# Editing a minibinder against a tetratricopeptide repeat protein

A proline in a short loop between helices marks one side of the site on this tetratricopeptide repeat protein. Nearby, a target helix presents isoleucine, alanine and leucine alongside lysine and arginine. The starting design, a 74-residue minibinder, lays its first two helices across this surface.

Target sequence: MEDMRALSYGLGQQYFEERDYRGAIRALAPIVEETPEDVGTRLLLARAYYHAALLKPAEEQLREVLQREPTESYAHLMMARTLERQSRADEAGKHRRIVAALTGDEDHLQPHRP

Starting binder sequence: MSRRERREEELEDIAFALLIRAVRLYERLQRSGRANREAYERFHDLIREIRDGDSEEVIEILREFIDYVEERLR

All structures and outcomes here are computed predictions, not laboratory measurements. Each design edits the incumbent, meaning the best binder so far, and is compared with it.

## Phe43His

Would Phe43His tighten or loosen the grip on the target?

Result: Loosen it greatly, the prediction says. Phe43, on the binder's second helix, rests against target Thr71 and Leu102. With histidine, the binder has no reliable placement, suggesting that a smaller, more polar ring cannot fill this role. Phe43 stays.

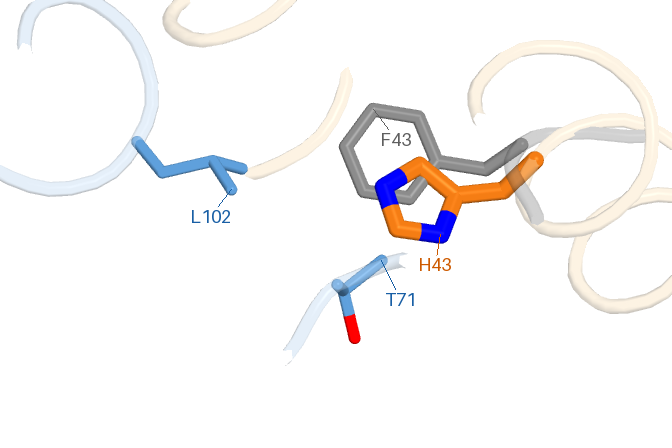
Phe43His laid onto the incumbent's pose, with the old side chain gray, the new one orange, and target Thr71 and Leu102 blue. These views use one predicted model apiece and draw its polar contacts as dashes; only those that persist from model to model count as bonds in the text.

## Arg48Ile

Is the Arg48Ile design better, worse or the same as the incumbent?

Result: Far worse in predicted binding. Arg48, on the binder's second helix, hydrogen-bonds to the backbone of target Gln67 and lies against target Pro70. Isoleucine, branched and nonpolar, cannot make that bond, but no dependable complex emerges to show whether this is the cause. The edit is dropped.

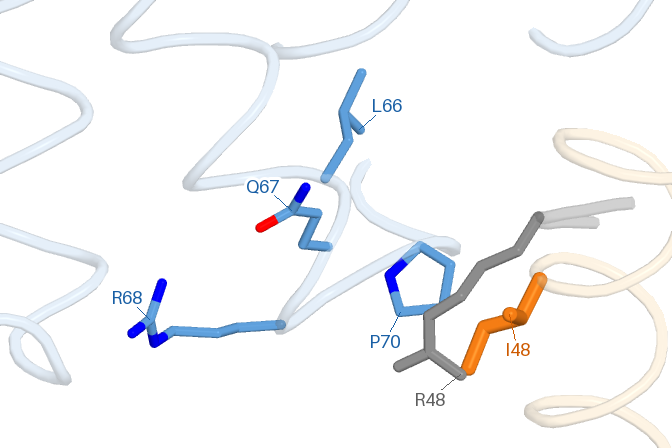
Arg48Ile beside target Leu66, Gln67, Arg68 and Pro70.

## Ile50Ala

After Ile50Ala, does the binder attach better than before?

Result: No, it is expected to attach about as before. Both side chains reach target Ile98 from the binder's second helix, so isoleucine's extra bulk seems to add little. The incumbent stands.

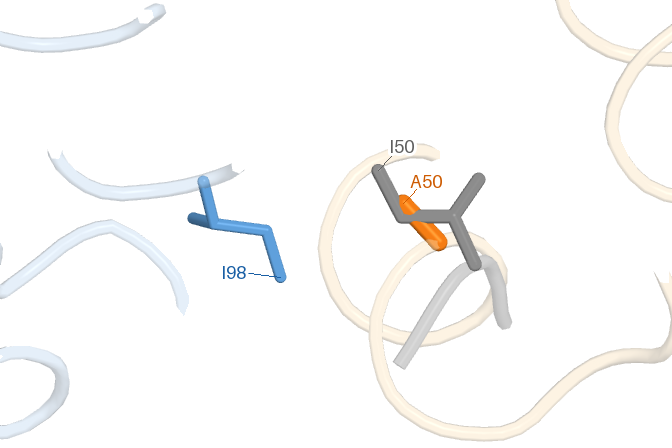
Ile50Ala beside target Ile98.

## Ile20Val and Ile61Ala

Are Ile20Val and Ile61Ala together favourable for binding?

Result: Yes, favourable as modelled. On the binder's first helix, valine keeps isoleucine's contact with target Ala101 using one carbon fewer. Position 61, on its third helix, has no steady target contact before or after. The contacts do not explain the gain, and neither edit can be credited alone. Both enter the new incumbent.

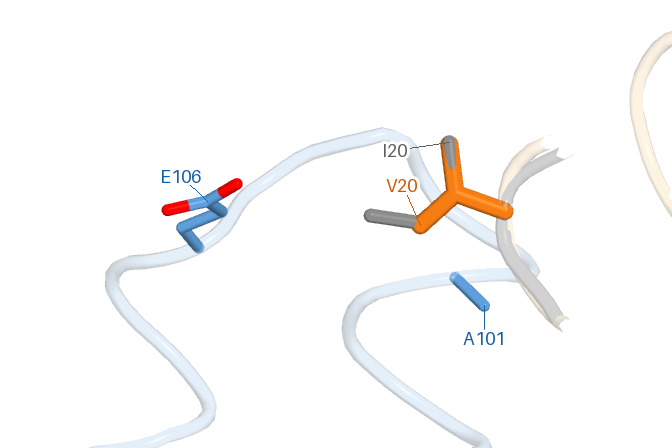
Ile20Val near target Ala101 and Glu106.

## Phe16Gln

Is Phe16Gln an edit I would regret ordering?

Result: Probably; predicted binding gets worse. Phe16, on the binder's first helix, spreads across target Arg97, Ala100, Glu106 and Leu109. Glutamine contacts only Arg97 of these, adding a hydrogen bond to its backbone. That bond apparently cannot repay the loss of the ring's broad packing, and Phe16 stays.

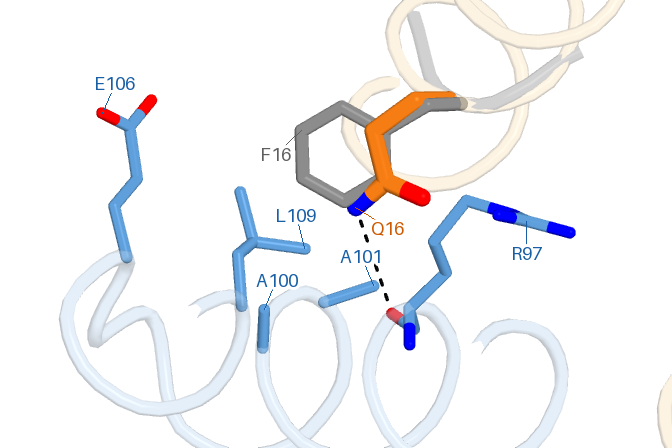
Phe16Gln with target Arg97, Ala100, Ala101, Glu106 and Leu109.

## Phe43Tyr and Asp52Gly

Would Phe43Tyr with Asp52Gly tighten or loosen the grip?

Result: Loosen it sharply in the prediction, leaving no convincing bound arrangement. Tyrosine adds a hydroxyl to a ring that meets target Thr71 and Leu102, where there may be no room. Binder Asp52 only grazes target Lys94, but glycine could destabilize the second helix. Either edit could be responsible, and neither is kept.

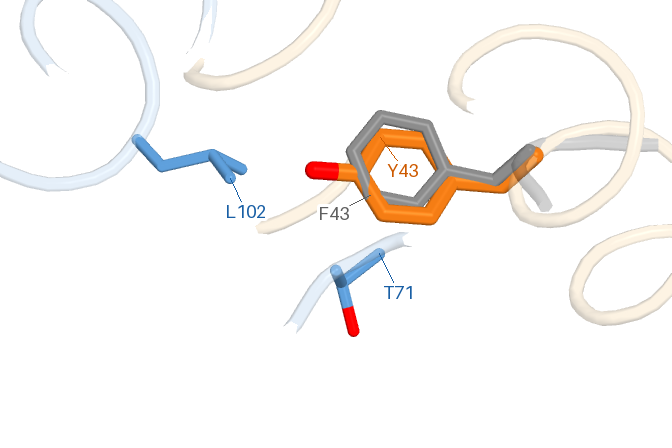
Phe43Tyr laid onto the incumbent's pose beside target Thr71 and Leu102.

## Leu19Asp and Gly53Glu

Is the design with Leu19Asp and Gly53Glu better, worse or the same?

Result: Far worse by computation, with no trustworthy placement. Leu19, on the binder's first helix, nestles against target Ile98 and Ala101, where burying a charge should be costly. Binder Gly53, in a loop, hydrogen-bonds through its backbone to target Lys94, and glutamate may restrict that loop's shape. The effects cannot be separated, and both edits are dropped.

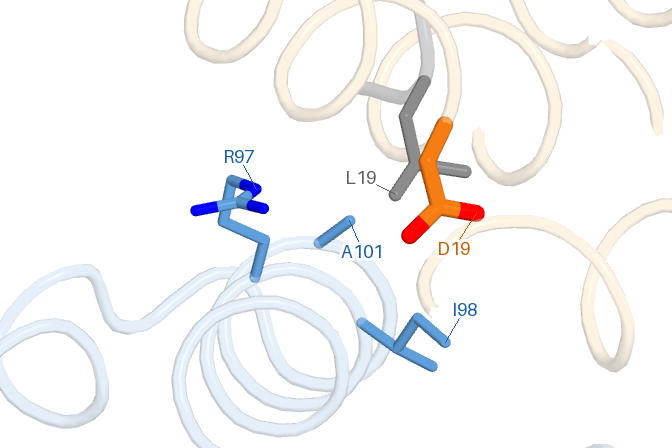
Leu19Asp laid onto the incumbent's pose beside target Arg97, Ile98 and Ala101.

## Phe16Ile

Does the binder attach better after Phe16Ile?

Result: No, it is predicted to attach far less well, and its position becomes uncertain. Isoleucine is hydrophobic, but probably too short and branched to replace the flat ring against target Arg97, Ala100, Glu106 and Leu109. Together with Phe16Gln, this suggests that shape matters here. The incumbent stands.

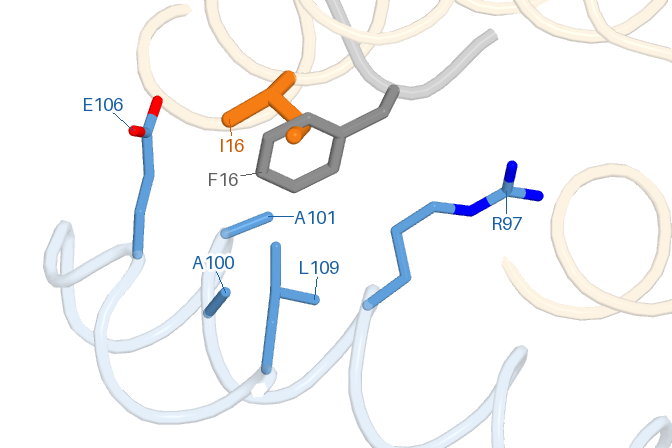
Phe16Ile with target Arg97, Ala100, Ala101, Glu106 and Leu109.

## Ile50Tyr

Is Ile50Tyr a favourable edit for binding?

Result: Yes, it is predicted to be favourable. Tyrosine keeps the contact with target Ile98 and extends to target Arg97, both packing and hydrogen-bonding there. This added reach plausibly outweighs the loss of binder Gly53's backbone bond to target Lys94. The design becomes the incumbent.

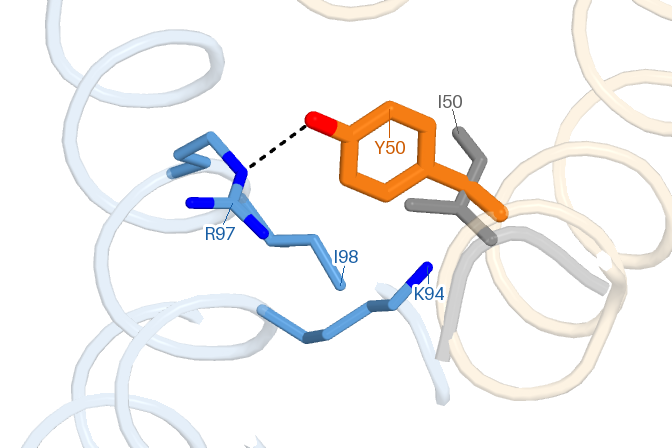
Ile50Tyr beside target Lys94, Arg97 and Ile98.

## Glu27Gln

Would I regret ordering Glu27Gln?

Result: Not really; predicted binding is about unchanged. Glu27, on the binder's first helix, only brushes target Leu102, whereas glutamine's amide hydrogen-bonds to that residue's backbone. Binder His44 also gains a hydrogen bond to target Thr71. These bonds may do little more than replace bonds to water. The edit is not kept.

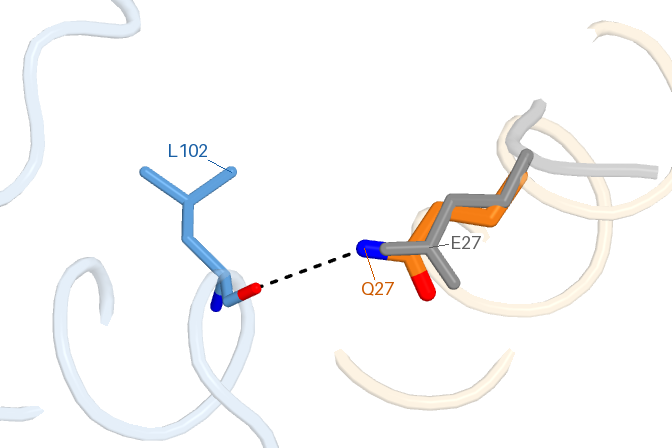
Glu27Gln beside target Leu102.

## Arg48Ser

Would Arg48Ser tighten or loosen the grip?

Result: Likely neither, according to the prediction. Serine loses the backbone bond to target Gln67 and scarcely reaches target Pro70. Hydrogen bonds appear from binder His44 to target Thr71 and from binder Gly53 to target Lys94, perhaps compensating. Arginine stays, but is dispensable in this incumbent, so the earlier Arg48Ile setback may reflect isoleucine's own chemistry or the different background.

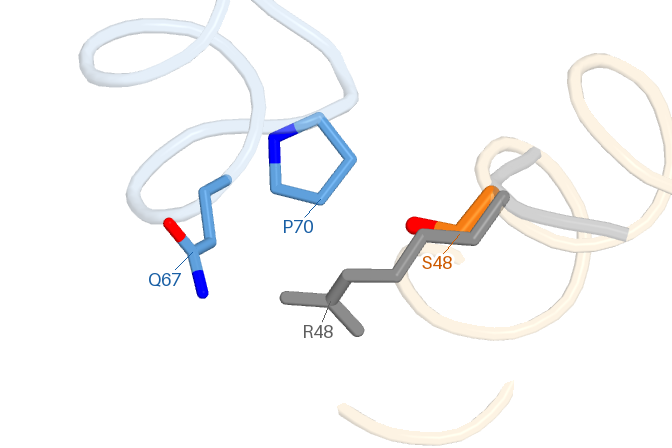
Arg48Ser beside target Gln67 and Pro70.

## Arg51Ala

Is Arg51Ala better, worse or the same as the incumbent?

Result: Better, in computed binding. Arg51, on the binder's second helix, leans on target His95, while alanine only skims target Lys94, His95 and Ile98. Binder Arg48 gains packing against target Gln67, and binder Tyr50 against target Lys94. Removing a long, positive side chain near that lysine may let the helix settle closer. This is the new incumbent.

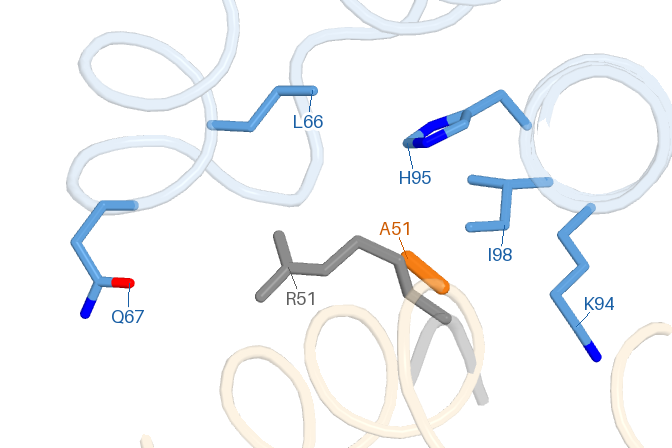
Arg51Ala among target Leu66, Gln67, Lys94, His95 and Ile98.

## His44Arg and Arg48Trp

After His44Arg and Arg48Trp, does the binder attach better?

Result: No, it is expected to attach far less well. At binder position 44, on the second helix, arginine keeps target Pro70 but loses target Thr71. Tryptophan abandons target Gln67 and Pro70 for target Arg63 and Leu66. Binder Tyr40 gains a hydrogen bond to the backbone of target Arg68, while binder Phe16 loses target Leu109. The bulkier pair may shift the whole interface, though neither edit can be blamed alone. Both are dropped.

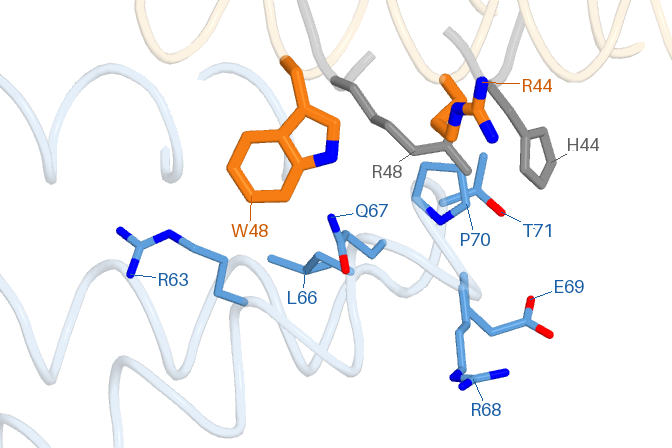
His44Arg and Arg48Trp with target Arg63, Leu66, Gln67, Pro70 and Thr71.

## Ala51Glu

Is Ala51Glu favourable for binding?

Result: No, unfavourable as modelled. Glutamate rests on target His95, as arginine did, and the packing that binder Arg48 and Tyr50 had gained disappears. Since long side chains of either charge trail alanine, size is the likelier problem. Binder Ala51 stays.

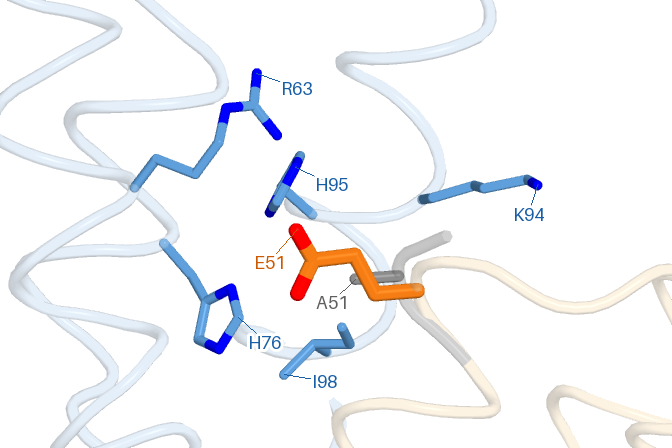
Ala51Glu among target Arg63, His76, Lys94, His95 and Ile98.

## Tyr40Pro

Is Tyr40Pro something I would regret ordering?

Result: Not really; computed binding stays about level. Binder Tyr40 only grazes target Glu69, and proline makes no lasting contact. Binder His44 also loses its packing against target Thr71. Proline often disrupts helices, but may be tolerated this early in the binder's second helix. The incumbent stands.

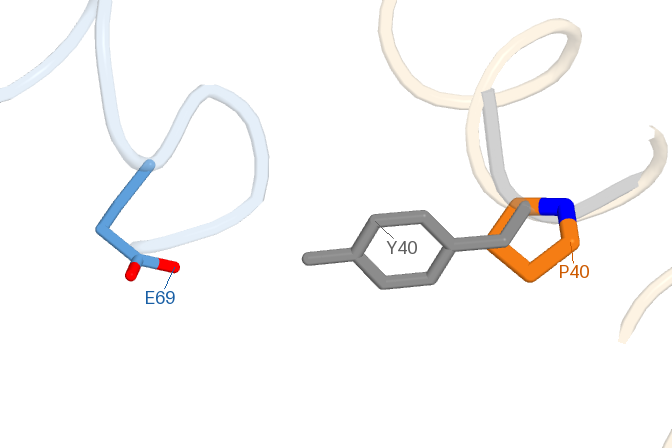
Tyr40Pro near target Glu69.

## Asp13Trp

Would Asp13Trp tighten or loosen the grip?

Result: Likely neither, by prediction. Neither side chain engages the target steadily from this spot on the binder's first helix, so the large ring presumably has nothing to grip. The edit is not kept.

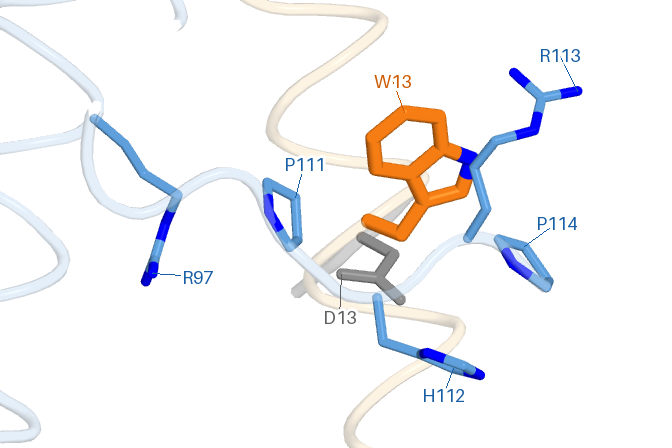
Asp13Trp with target Arg97 and Pro111 through Pro114.

## Tyr50Asn

Is Tyr50Asn better, worse or the same as the incumbent?

Result: About the same in predicted binding. Asparagine keeps target Ile98 but gives up target Lys94 and Arg97. Meanwhile, binder Glu12 gains contact with target Arg97, and binder Phe16 with target Glu106. These neighbours may cover for the missing ring, so tyrosine's earlier benefit does not make it essential. Binder Tyr50 stays.

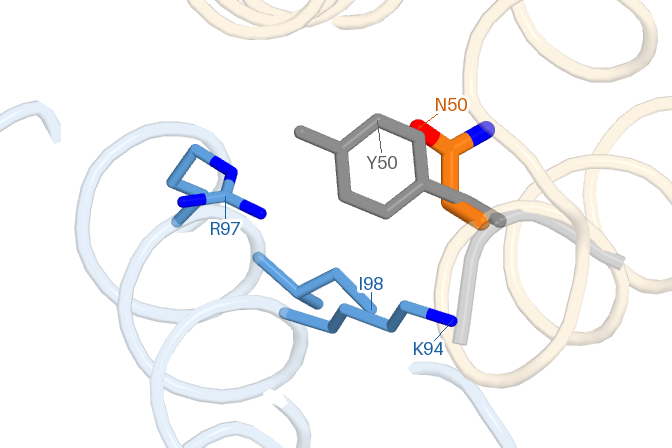
Tyr50Asn beside target Lys94, Arg97 and Ile98.

## The final design

The best design carries Ile20Val, Ile50Tyr, Arg51Ala and Ile61Ala, and is predicted to bind far better than the start. Its confidently modelled interface includes a salt bridge from binder Asp52 to target Arg63.

Final binder sequence: MSRRERREEELEDIAFALLVRAVRLYERLQRSGRANREAYERFHDLIREYADGDSEEVIEALREFIDYVEERLR

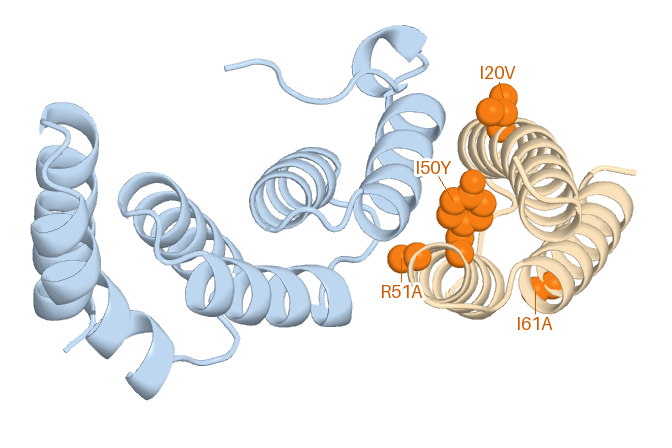
The final complex, with the target pale blue, the binder pale orange and the side chains that differ from the start as orange spheres.

## What this target wants

The predictions favour a closely fitted hydrophobic face. On the binder's first helix, that means phenylalanine at 16 against target Arg97, Ala100 and Leu109, with aliphatic residues at 19, 20 and 23 covering target Ile98, Ala101 and Leu102. On the second, binder Phe43 spans target Thr71 and Leu102, while binder His44, Ile47 and Arg48 surround target Pro70.

Further along, they favour a small residue at binder position 51. Position 50 is more permissive: tyrosine improves on isoleucine, and asparagine does about as well as tyrosine with alanine at 51. Position 48 accepts arginine or serine.

They disfavour glutamine or isoleucine at 16, histidine at 43, isoleucine at 48 and long charged side chains at 51. Aspartate at 19, tyrosine at 43, added bulk at 44 and 48, glycine at 52 and glutamate at 53 are suspect, though tested only in pairs. Extra hydrogen bonds at the rim, or a large ring without a partner, bring no clear predicted gain.